# A minibinder against the Obg domain

The starting design is an 81-residue minibinder with several strands and a helix near its C-terminus, and it has no reliably predicted position on its target. That target is the Obg domain of the GTPase Obg from Mycoplasmoides gallisepticum.

Target sequence: MQFIDRCQIKLIAGNGGDGIIAWRREAHYDKGGPAGGSGGKGGNIILVADHNQSTLLSLKYSKIIRASNGDNGKPDLSSGQNGMDKYVKVPIGTTVYDEQTNEVIVDLIRDKQEYIICHGGKGGRGNAAFKSSTLRAPNLYELGDEGEEKTVRLELKYL

Starting design: GIHIEEELVYEEVIGGKVYRLYHLLITTTDASGRETLSAEYALEMTTPKGRRRVLFVAVALDERPDIPELFEEARVTLESR

Co-folded model of the target and the binder:
């Protein structure tokens, strides 16, 4: 007899942080060179096959899994911290379907096999990233990109 | 707190992407109730699949740039590397 354990989860990777506008410390009187840092990358959601996982039960209660966002850029050419990746452990032998298309995304068949299911968003550029020979004092910045979102169905067959 | 007054000042569709240029007047109120005003232009680009990218350009409160020129410069910048 074959038993199929299954669940549906929504996976939300982190957004990238925003860039900022900043100037070197003399900005109170004159603008120094641009010093706005870029935002950090949003965290990925990574599926990991783990021989210590025997069921999908823990994921059934989660329903929505999020990775953290990247931080916004900082002054003094300082980038925002990247968001932390979220590792989601599944049993070896788990098949992952896209819930909307019903297509297989991946089969996780080996212990410690990893798959990035949702990519974090790129950080936005701060004004320092726009400096060029023709644009010495850029007065602009970029928002971070949104992270990927997916609703997936996980299936595991028992013997 | 932050309050934003937003005005759409230009819109164009180029290559299936929707570009919208907004003027933003931003009021920031600190804990003592003191208000600070600032202004930005925001160029929002939306792809056919709905992905958004936004570039902000800070301006002086009394600055009145030539809108077609600002739009083209911001668009080229947003599309660059």

Nothing here is measured in a lab: every structure and every effect is a computed prediction. Each variant is made from, and compared with, the best binder so far, called the working design. All swaps are in the binder.

## The chain's end and the strands

Q: Arg81 ends the binder and has no contacts that can be assigned. How does p.Arg81Ala affect the bound state?

A: The bound state is predicted to be about as stable as before. Ala81 rests against target Phe130, but this brings no evident advantage, so the start remains the working design.

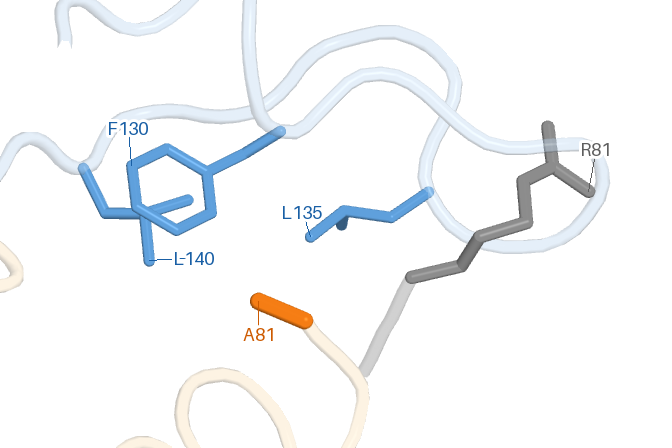
The p.Arg81Ala swap near target Phe130, Leu135 and Leu140, with the old binder overlaid on the new pose, the old side chain gray, the new one orange and target residues blue. Here and below, any dashes link polar atoms that lie close in one sampled model; the text counts only contacts that most of the models share.

Q: Val57, in the binder's fourth strand, also has no assignable partner. Following p.Val57His, how does binding compare?

A: The variant is predicted to bind better and becomes the working design. It takes up a defined pose, with His57 against target Leu140. The ring may cover that leucine better than a short valine can.

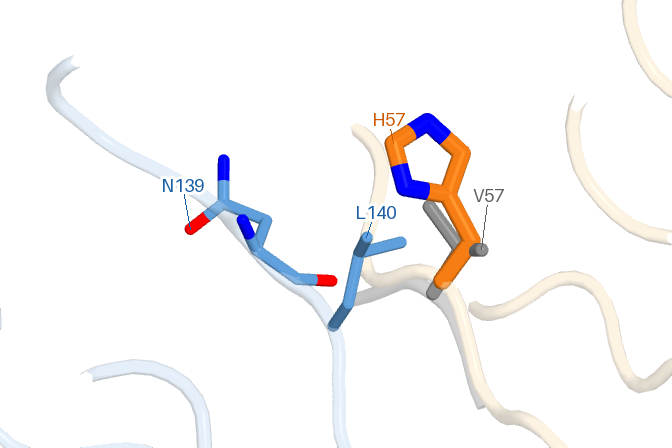
The p.Val57His swap beside target Asn139 and Leu140.

Q: Glu40, in the binder's third strand, hydrogen-bonds to target Tyr141. What is the verdict on p.Glu40Ile?

A: Strongly detrimental, by prediction, so Glu40 stays. The binder can no longer be placed reliably. An isoleucine side chain cannot form hydrogen bonds, which probably accounts for the loss.

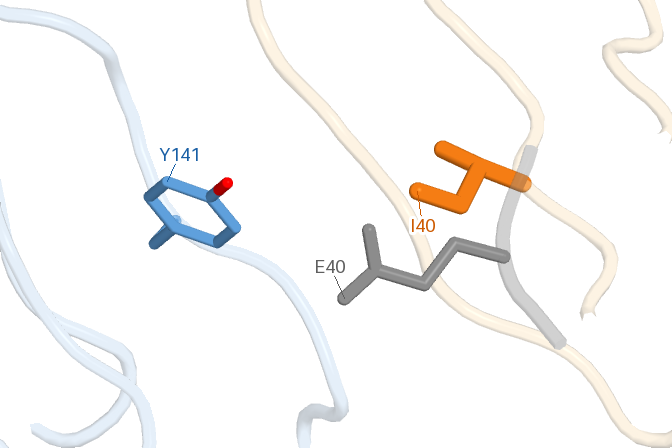
The p.Glu40Ile swap beside target Tyr141.

Q: Arg53, in the binder's fourth strand, lies against target Asp145 and forms a salt bridge with it. Does p.Arg53Tyr gain or lose affinity?

A: It loses much of its predicted affinity and is dropped. No clear pose remains. Tyrosine offers bulk but no positive charge, which this acidic spot seems to need.

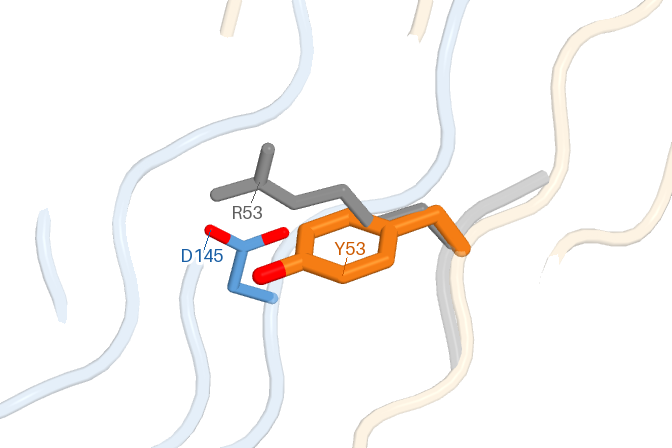
The p.Arg53Tyr swap, overlaid on the earlier pose, near target Asp145.

Q: In the same strand, Arg51 hydrogen-bonds to the backbone of target Glu146, while Ala58 touches target Asn139 and pairs with it backbone to backbone. Is binding better with p.Arg51His and p.Ala58Ile?

A: No, it is predicted to be far worse, and neither swap is kept. The pose becomes uncertain. Histidine may fall short of its partner, or isoleucine may crowd the paired backbones, but the two effects cannot be separated.

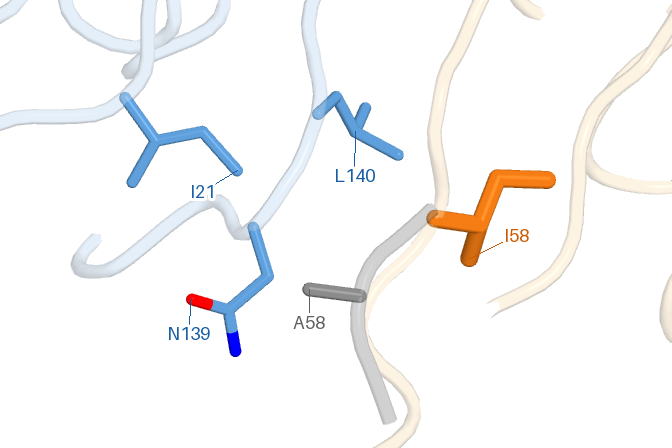
The p.Ala58Ile swap, overlaid on the earlier pose, near target Ile21, Asn139 and Leu140.

Q: In the working design, Arg81 hydrogen-bonds to the backbones of target Lys122, Gly123 and Leu143. It also touches target Arg125 and Glu142 and forms salt bridges with Glu142 and Asp145. What does p.Arg81Trp do to the bound state?

A: The modelled bound state is destabilised, so Arg81 stays. The variant has no dependable pose, plausibly because tryptophan cannot replace this charged network. Alanine's neutral result here comes from a design with no settled pose to lose.

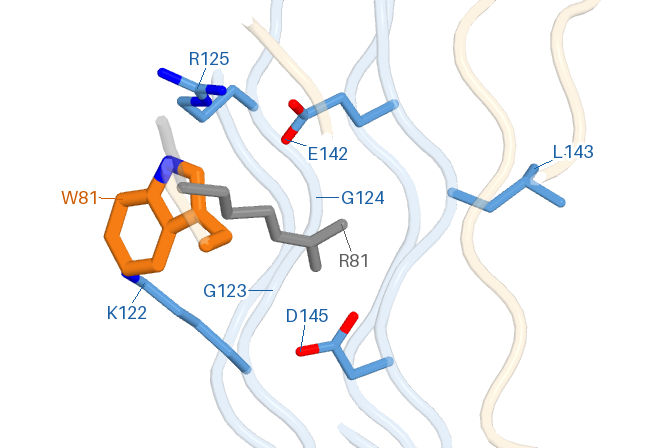
The p.Arg81Trp swap, overlaid on the earlier pose, among target Lys122, Arg125, Glu142 and Asp145.

Q: Binder Arg53 still pairs with target Asp145. Following p.Arg53Val, how does the variant compare with the working design?

A: It is expected to bind far worse and is set aside. Its placement is unresolved. A small aliphatic residue and a large aromatic one both fare badly here, suggesting that arginine's charge and reach are what count.

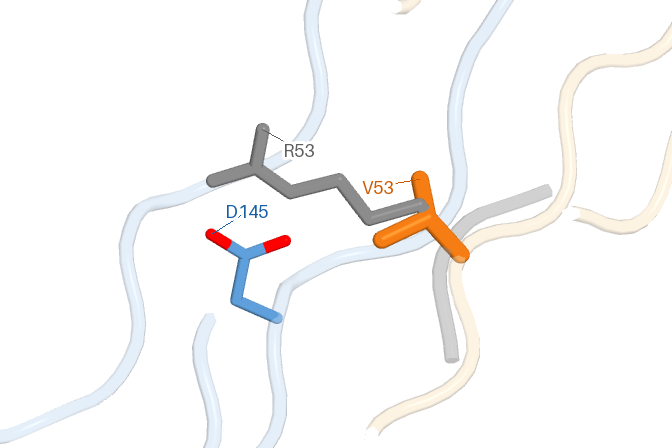
The p.Arg53Val swap, overlaid on the earlier pose, near target Asp145.

## The helix and target Arg125

Q: Ser80, in the binder's helix, hydrogen-bonds to target Arg125. What is the verdict on p.Ser80Tyr?

A: Highly detrimental in the prediction, so Ser80 stays. No trustworthy pose emerges. The tyrosine ring may be too large for a site that accommodates serine.

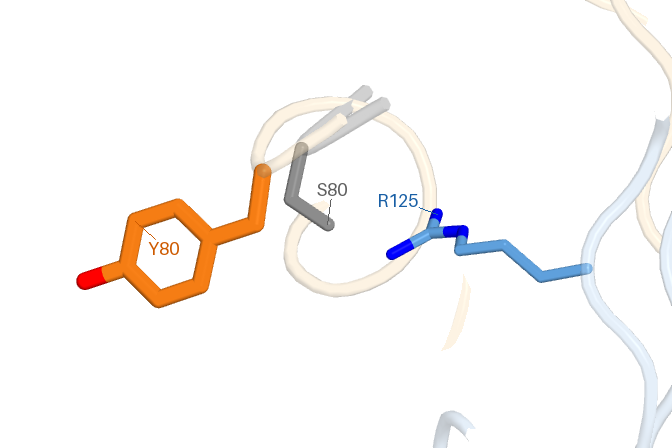
The p.Ser80Tyr swap beside target Arg125.

Q: Thr77, in the same helix, leans on target Phe130 and makes a backbone hydrogen bond to target Arg125. Does p.Thr77Glu gain or lose affinity?

A: Predicted affinity falls sharply, and Thr77 is retained. The binder lacks a settled position. Glutamate could still make the backbone bond, so the likelier problem is a charge pressed against a nonpolar ring.

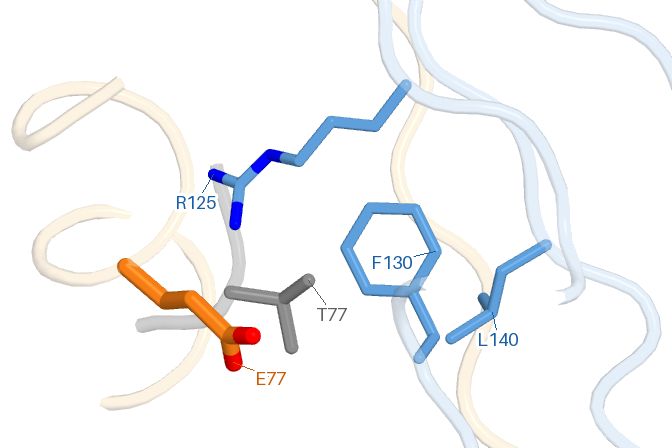
The p.Thr77Glu swap near target Arg125, Phe130 and Leu140.

## Along the target strand and its flanking loops

Q: Binder His57 touches target Leu140, and binder Arg81 holds its network around target Glu142 and Asp145. Is binding better with p.His57Gln and p.Arg81Leu?

A: No, computed binding is worse, and both swaps are dropped. The new contacts cannot be established. Losing the salt bridges is a plausible cause, as with tryptophan at position 81, though glutamine may contribute.

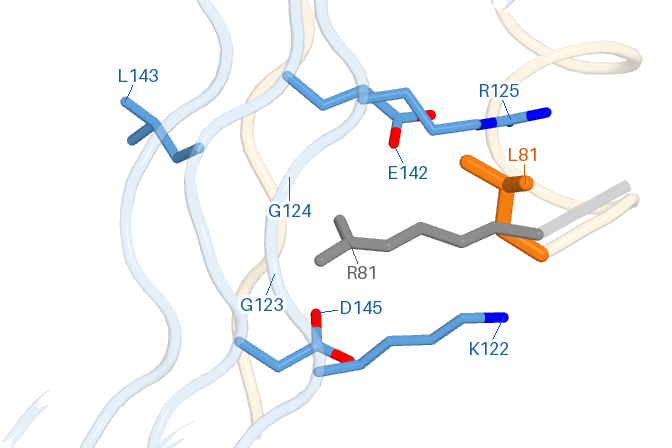
The p.Arg81Leu swap, overlaid on the earlier pose, among target Lys122, Arg125, Glu142 and Asp145.

Q: Arg52, in the binder's fourth strand, only grazes target Leu143. How does p.Arg52Val affect the bound state?

A: The bound state is predicted to be destabilised, so Arg52 stays. The pose is no longer clear, which so faint a contact does not explain. Positive charge near the target's acidic residues may help.

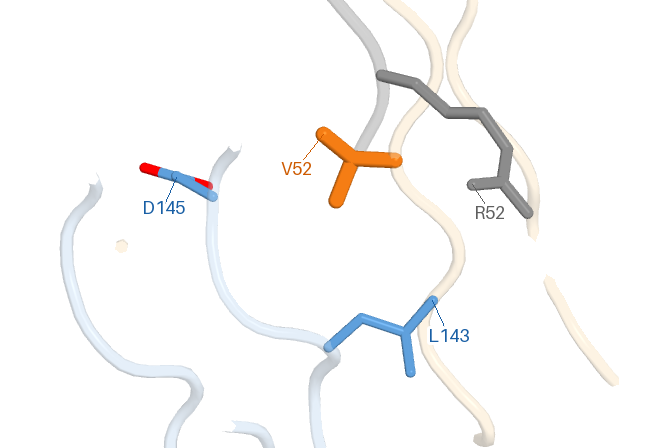
The p.Arg52Val swap, overlaid on the earlier pose, near target Leu143 and Asp145.

Q: Phe56, in the same strand, pairs backbones with target Tyr141 and lies against both Tyr141 and Leu143. Following p.Phe56Arg, how does binding compare?

A: The variant is predicted to bind far better and becomes the working design. Arg56 keeps those contacts and adds a hydrogen bond to Tyr141. Its long stem probably supplies the packing while its tip satisfies a polar partner.

Elsewhere, binder Glu40 settles against target Tyr141, and binder Arg52 gains a salt bridge with target Glu146. Binder Leu55 moves from target Glu142 to Phe130, while binder His57 leaves target Leu140. The benefit may therefore be spread across the interface.

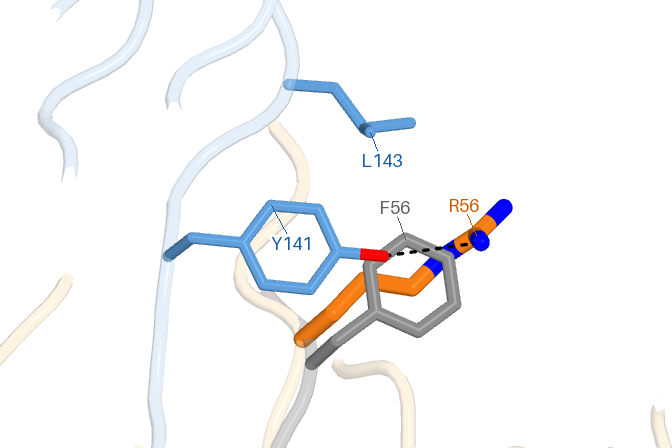
The p.Phe56Arg swap beside target Tyr141 and Leu143.

Q: Arg34, in the binder's third strand, makes no lasting contact with the target. What is the verdict on p.Arg34Glu?

A: Neutral, as modelled, and the swap is not carried forward. Glu34 finds no steady partner either, which probably explains why reversing the charge matters so little.

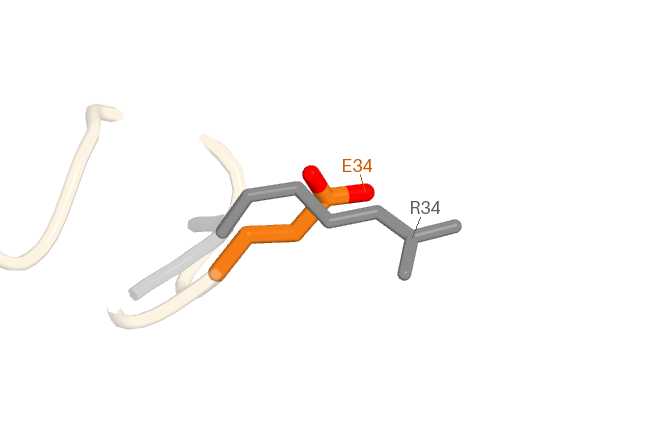
The p.Arg34Glu swap, with no target residue close enough to draw.

Q: Binder Arg51 now only brushes target Glu146 and Glu148, and binder His57 rests on target Asn139. Does the variant with p.Arg51Lys and p.His57Met gain or lose affinity?

A: It gains predicted affinity, and both swaps enter the working design. Lys51 has no regular partner, Met57 lies against target Leu140, and binder Arg53 gains a salt bridge with target Glu142. Flexible, nonpolar methionine plausibly suits the leucine, although neither swap can be credited alone.

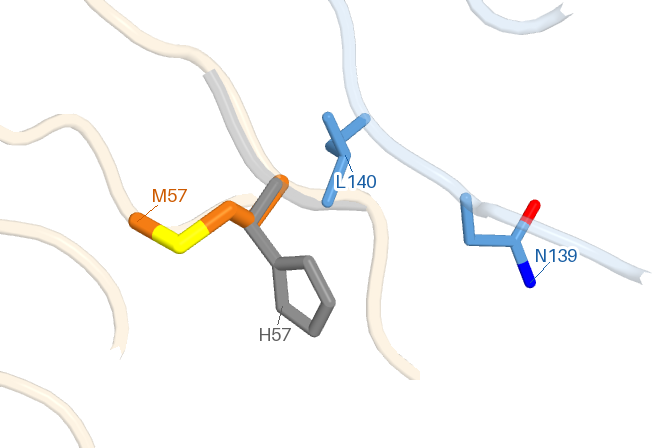
The p.His57Met swap beside target Asn139 and Leu140.

Q: Binder Lys51 has no persistent contact, and binder Ser80 now just skims target Arg125. Is binding better with p.Lys51Glu and p.Ser80Asn?

A: No, it is predicted to be worse, and the pair is dropped. Glu51 remains unpartnered, Asn80 makes a backbone hydrogen bond to target Arg125, and binder Arg81 gains packing against target Glu142. Binder Arg53 escapes the like charge of target Arg125 but loses its salt bridge with Glu142. That loss, or added negative charge near an acidic target loop, may outweigh the gains.

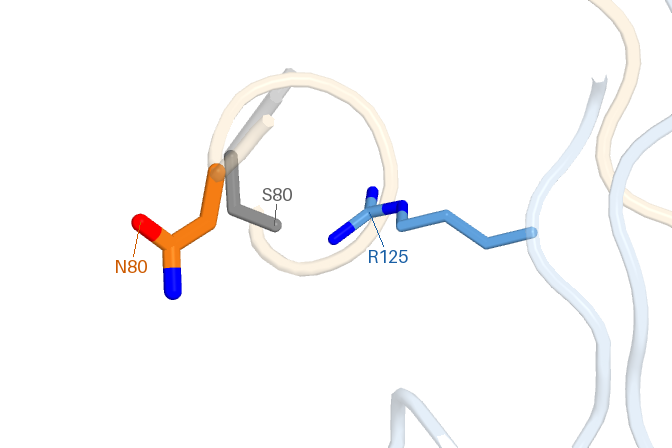
The p.Ser80Asn swap beside target Arg125.

Q: Binder Lys51 is still unpartnered, while binder Arg56 hydrogen-bonds to target Tyr141 and covers Tyr141 and Leu143. What do p.Lys51Arg and p.Arg56Gln do to the bound state?

A: The modelled bound state is greatly destabilised, so neither is kept. Gln56 preserves the backbone pairing and packing but lacks the extra bond to Tyr141. Arg51 forms a salt bridge with target Glu148, and binder Arg81 presses on target Glu142 while nearing the like charge of target Arg125. Losing arginine's tip at position 56 is a likely cause, though this variant does not isolate it.

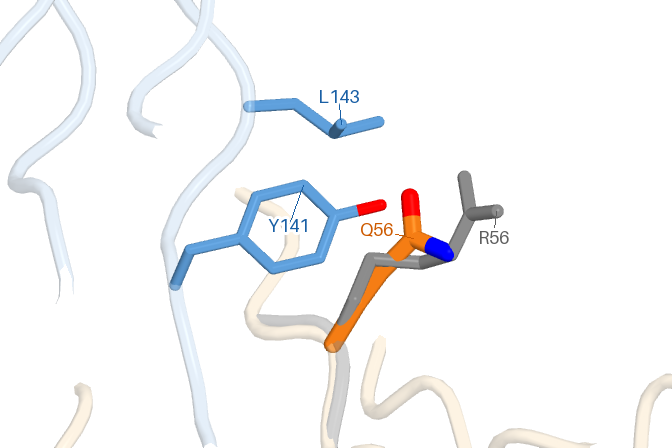
The p.Arg56Gln swap beside target Tyr141 and Leu143.

Q: Binder Arg56 has those same contacts, while binder Arg81 touches target Lys122 and Arg125 and forms salt bridges with Glu142 and Asp145. Following p.Arg56Val and p.Arg81Asp, how does binding compare?

A: The variant is expected to bind worse, and the working design stands. Val56 keeps the pairing and packing without the extra bond to target Tyr141. Asp81 loses the salt bridges and only grazes target Arg125.

Binder Glu40 also loses its bond to Tyr141, and binder Ala58 its packing against target Asn139. Binder Arg53 nears the like charge of target Lys122, while binder Leu78 gains a backbone bond to Arg125. The lost polar contacts probably cause the decline, but they do not explain why it is milder than in the previous variant.

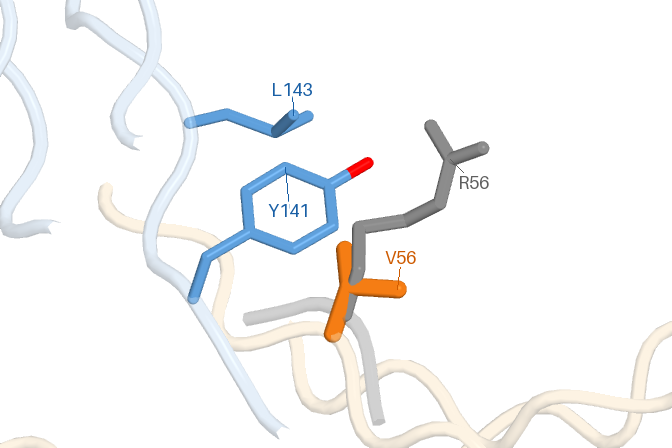
The p.Arg56Val swap beside target Tyr141 and Leu143.

## The whole interface

The best design of the series carries p.Arg51Lys, p.Phe56Arg and p.Val57Met relative to the start. It has a well-defined modelled interface and is predicted to bind far better than the starting design.

Final design: GIHIEEELVYEEVIGGKVYRLYHLLITTTDASGRETLSAEYALEMTTPKGKRRVLRMAVALDERPDIPELFEEARVTLESR

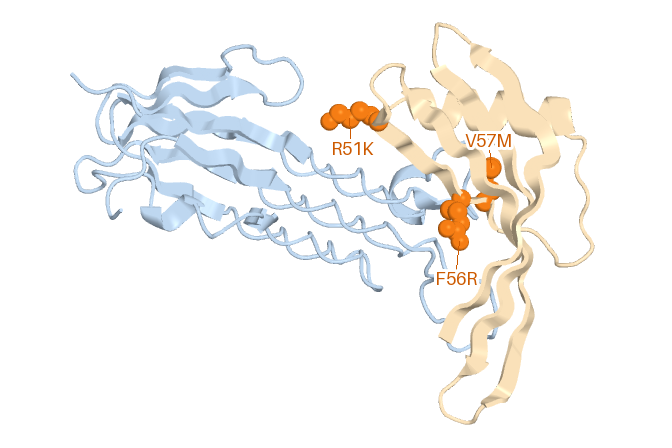
The whole final complex, with the target pale blue, the binder pale orange and the side chains that differ from the start as orange spheres.

The predictions favor a binder strand that pairs with the target's backbone, joining binder Val54, Arg56 and Ala58 to target Leu143, Tyr141 and Asn139, respectively. Around target Tyr141, they favor side chains that both pack and hydrogen-bond: arginine at binder position 56 and glutamate at 40. Uncharged side chains suit the nonpolar surfaces, with binder Met57 on target Leu140 and binder Leu55 and Thr77 on target Phe130. Arginines at binder positions 52, 53 and 81 complement the target's acidic Glu142, Asp145 and Glu146.

The predictions disfavor replacing those arginines or Glu40 with hydrophobic residues, putting an acid at binder position 77, or placing a large ring at 80. They also suggest keeping binder position 58 small, though that rests only on a paired swap.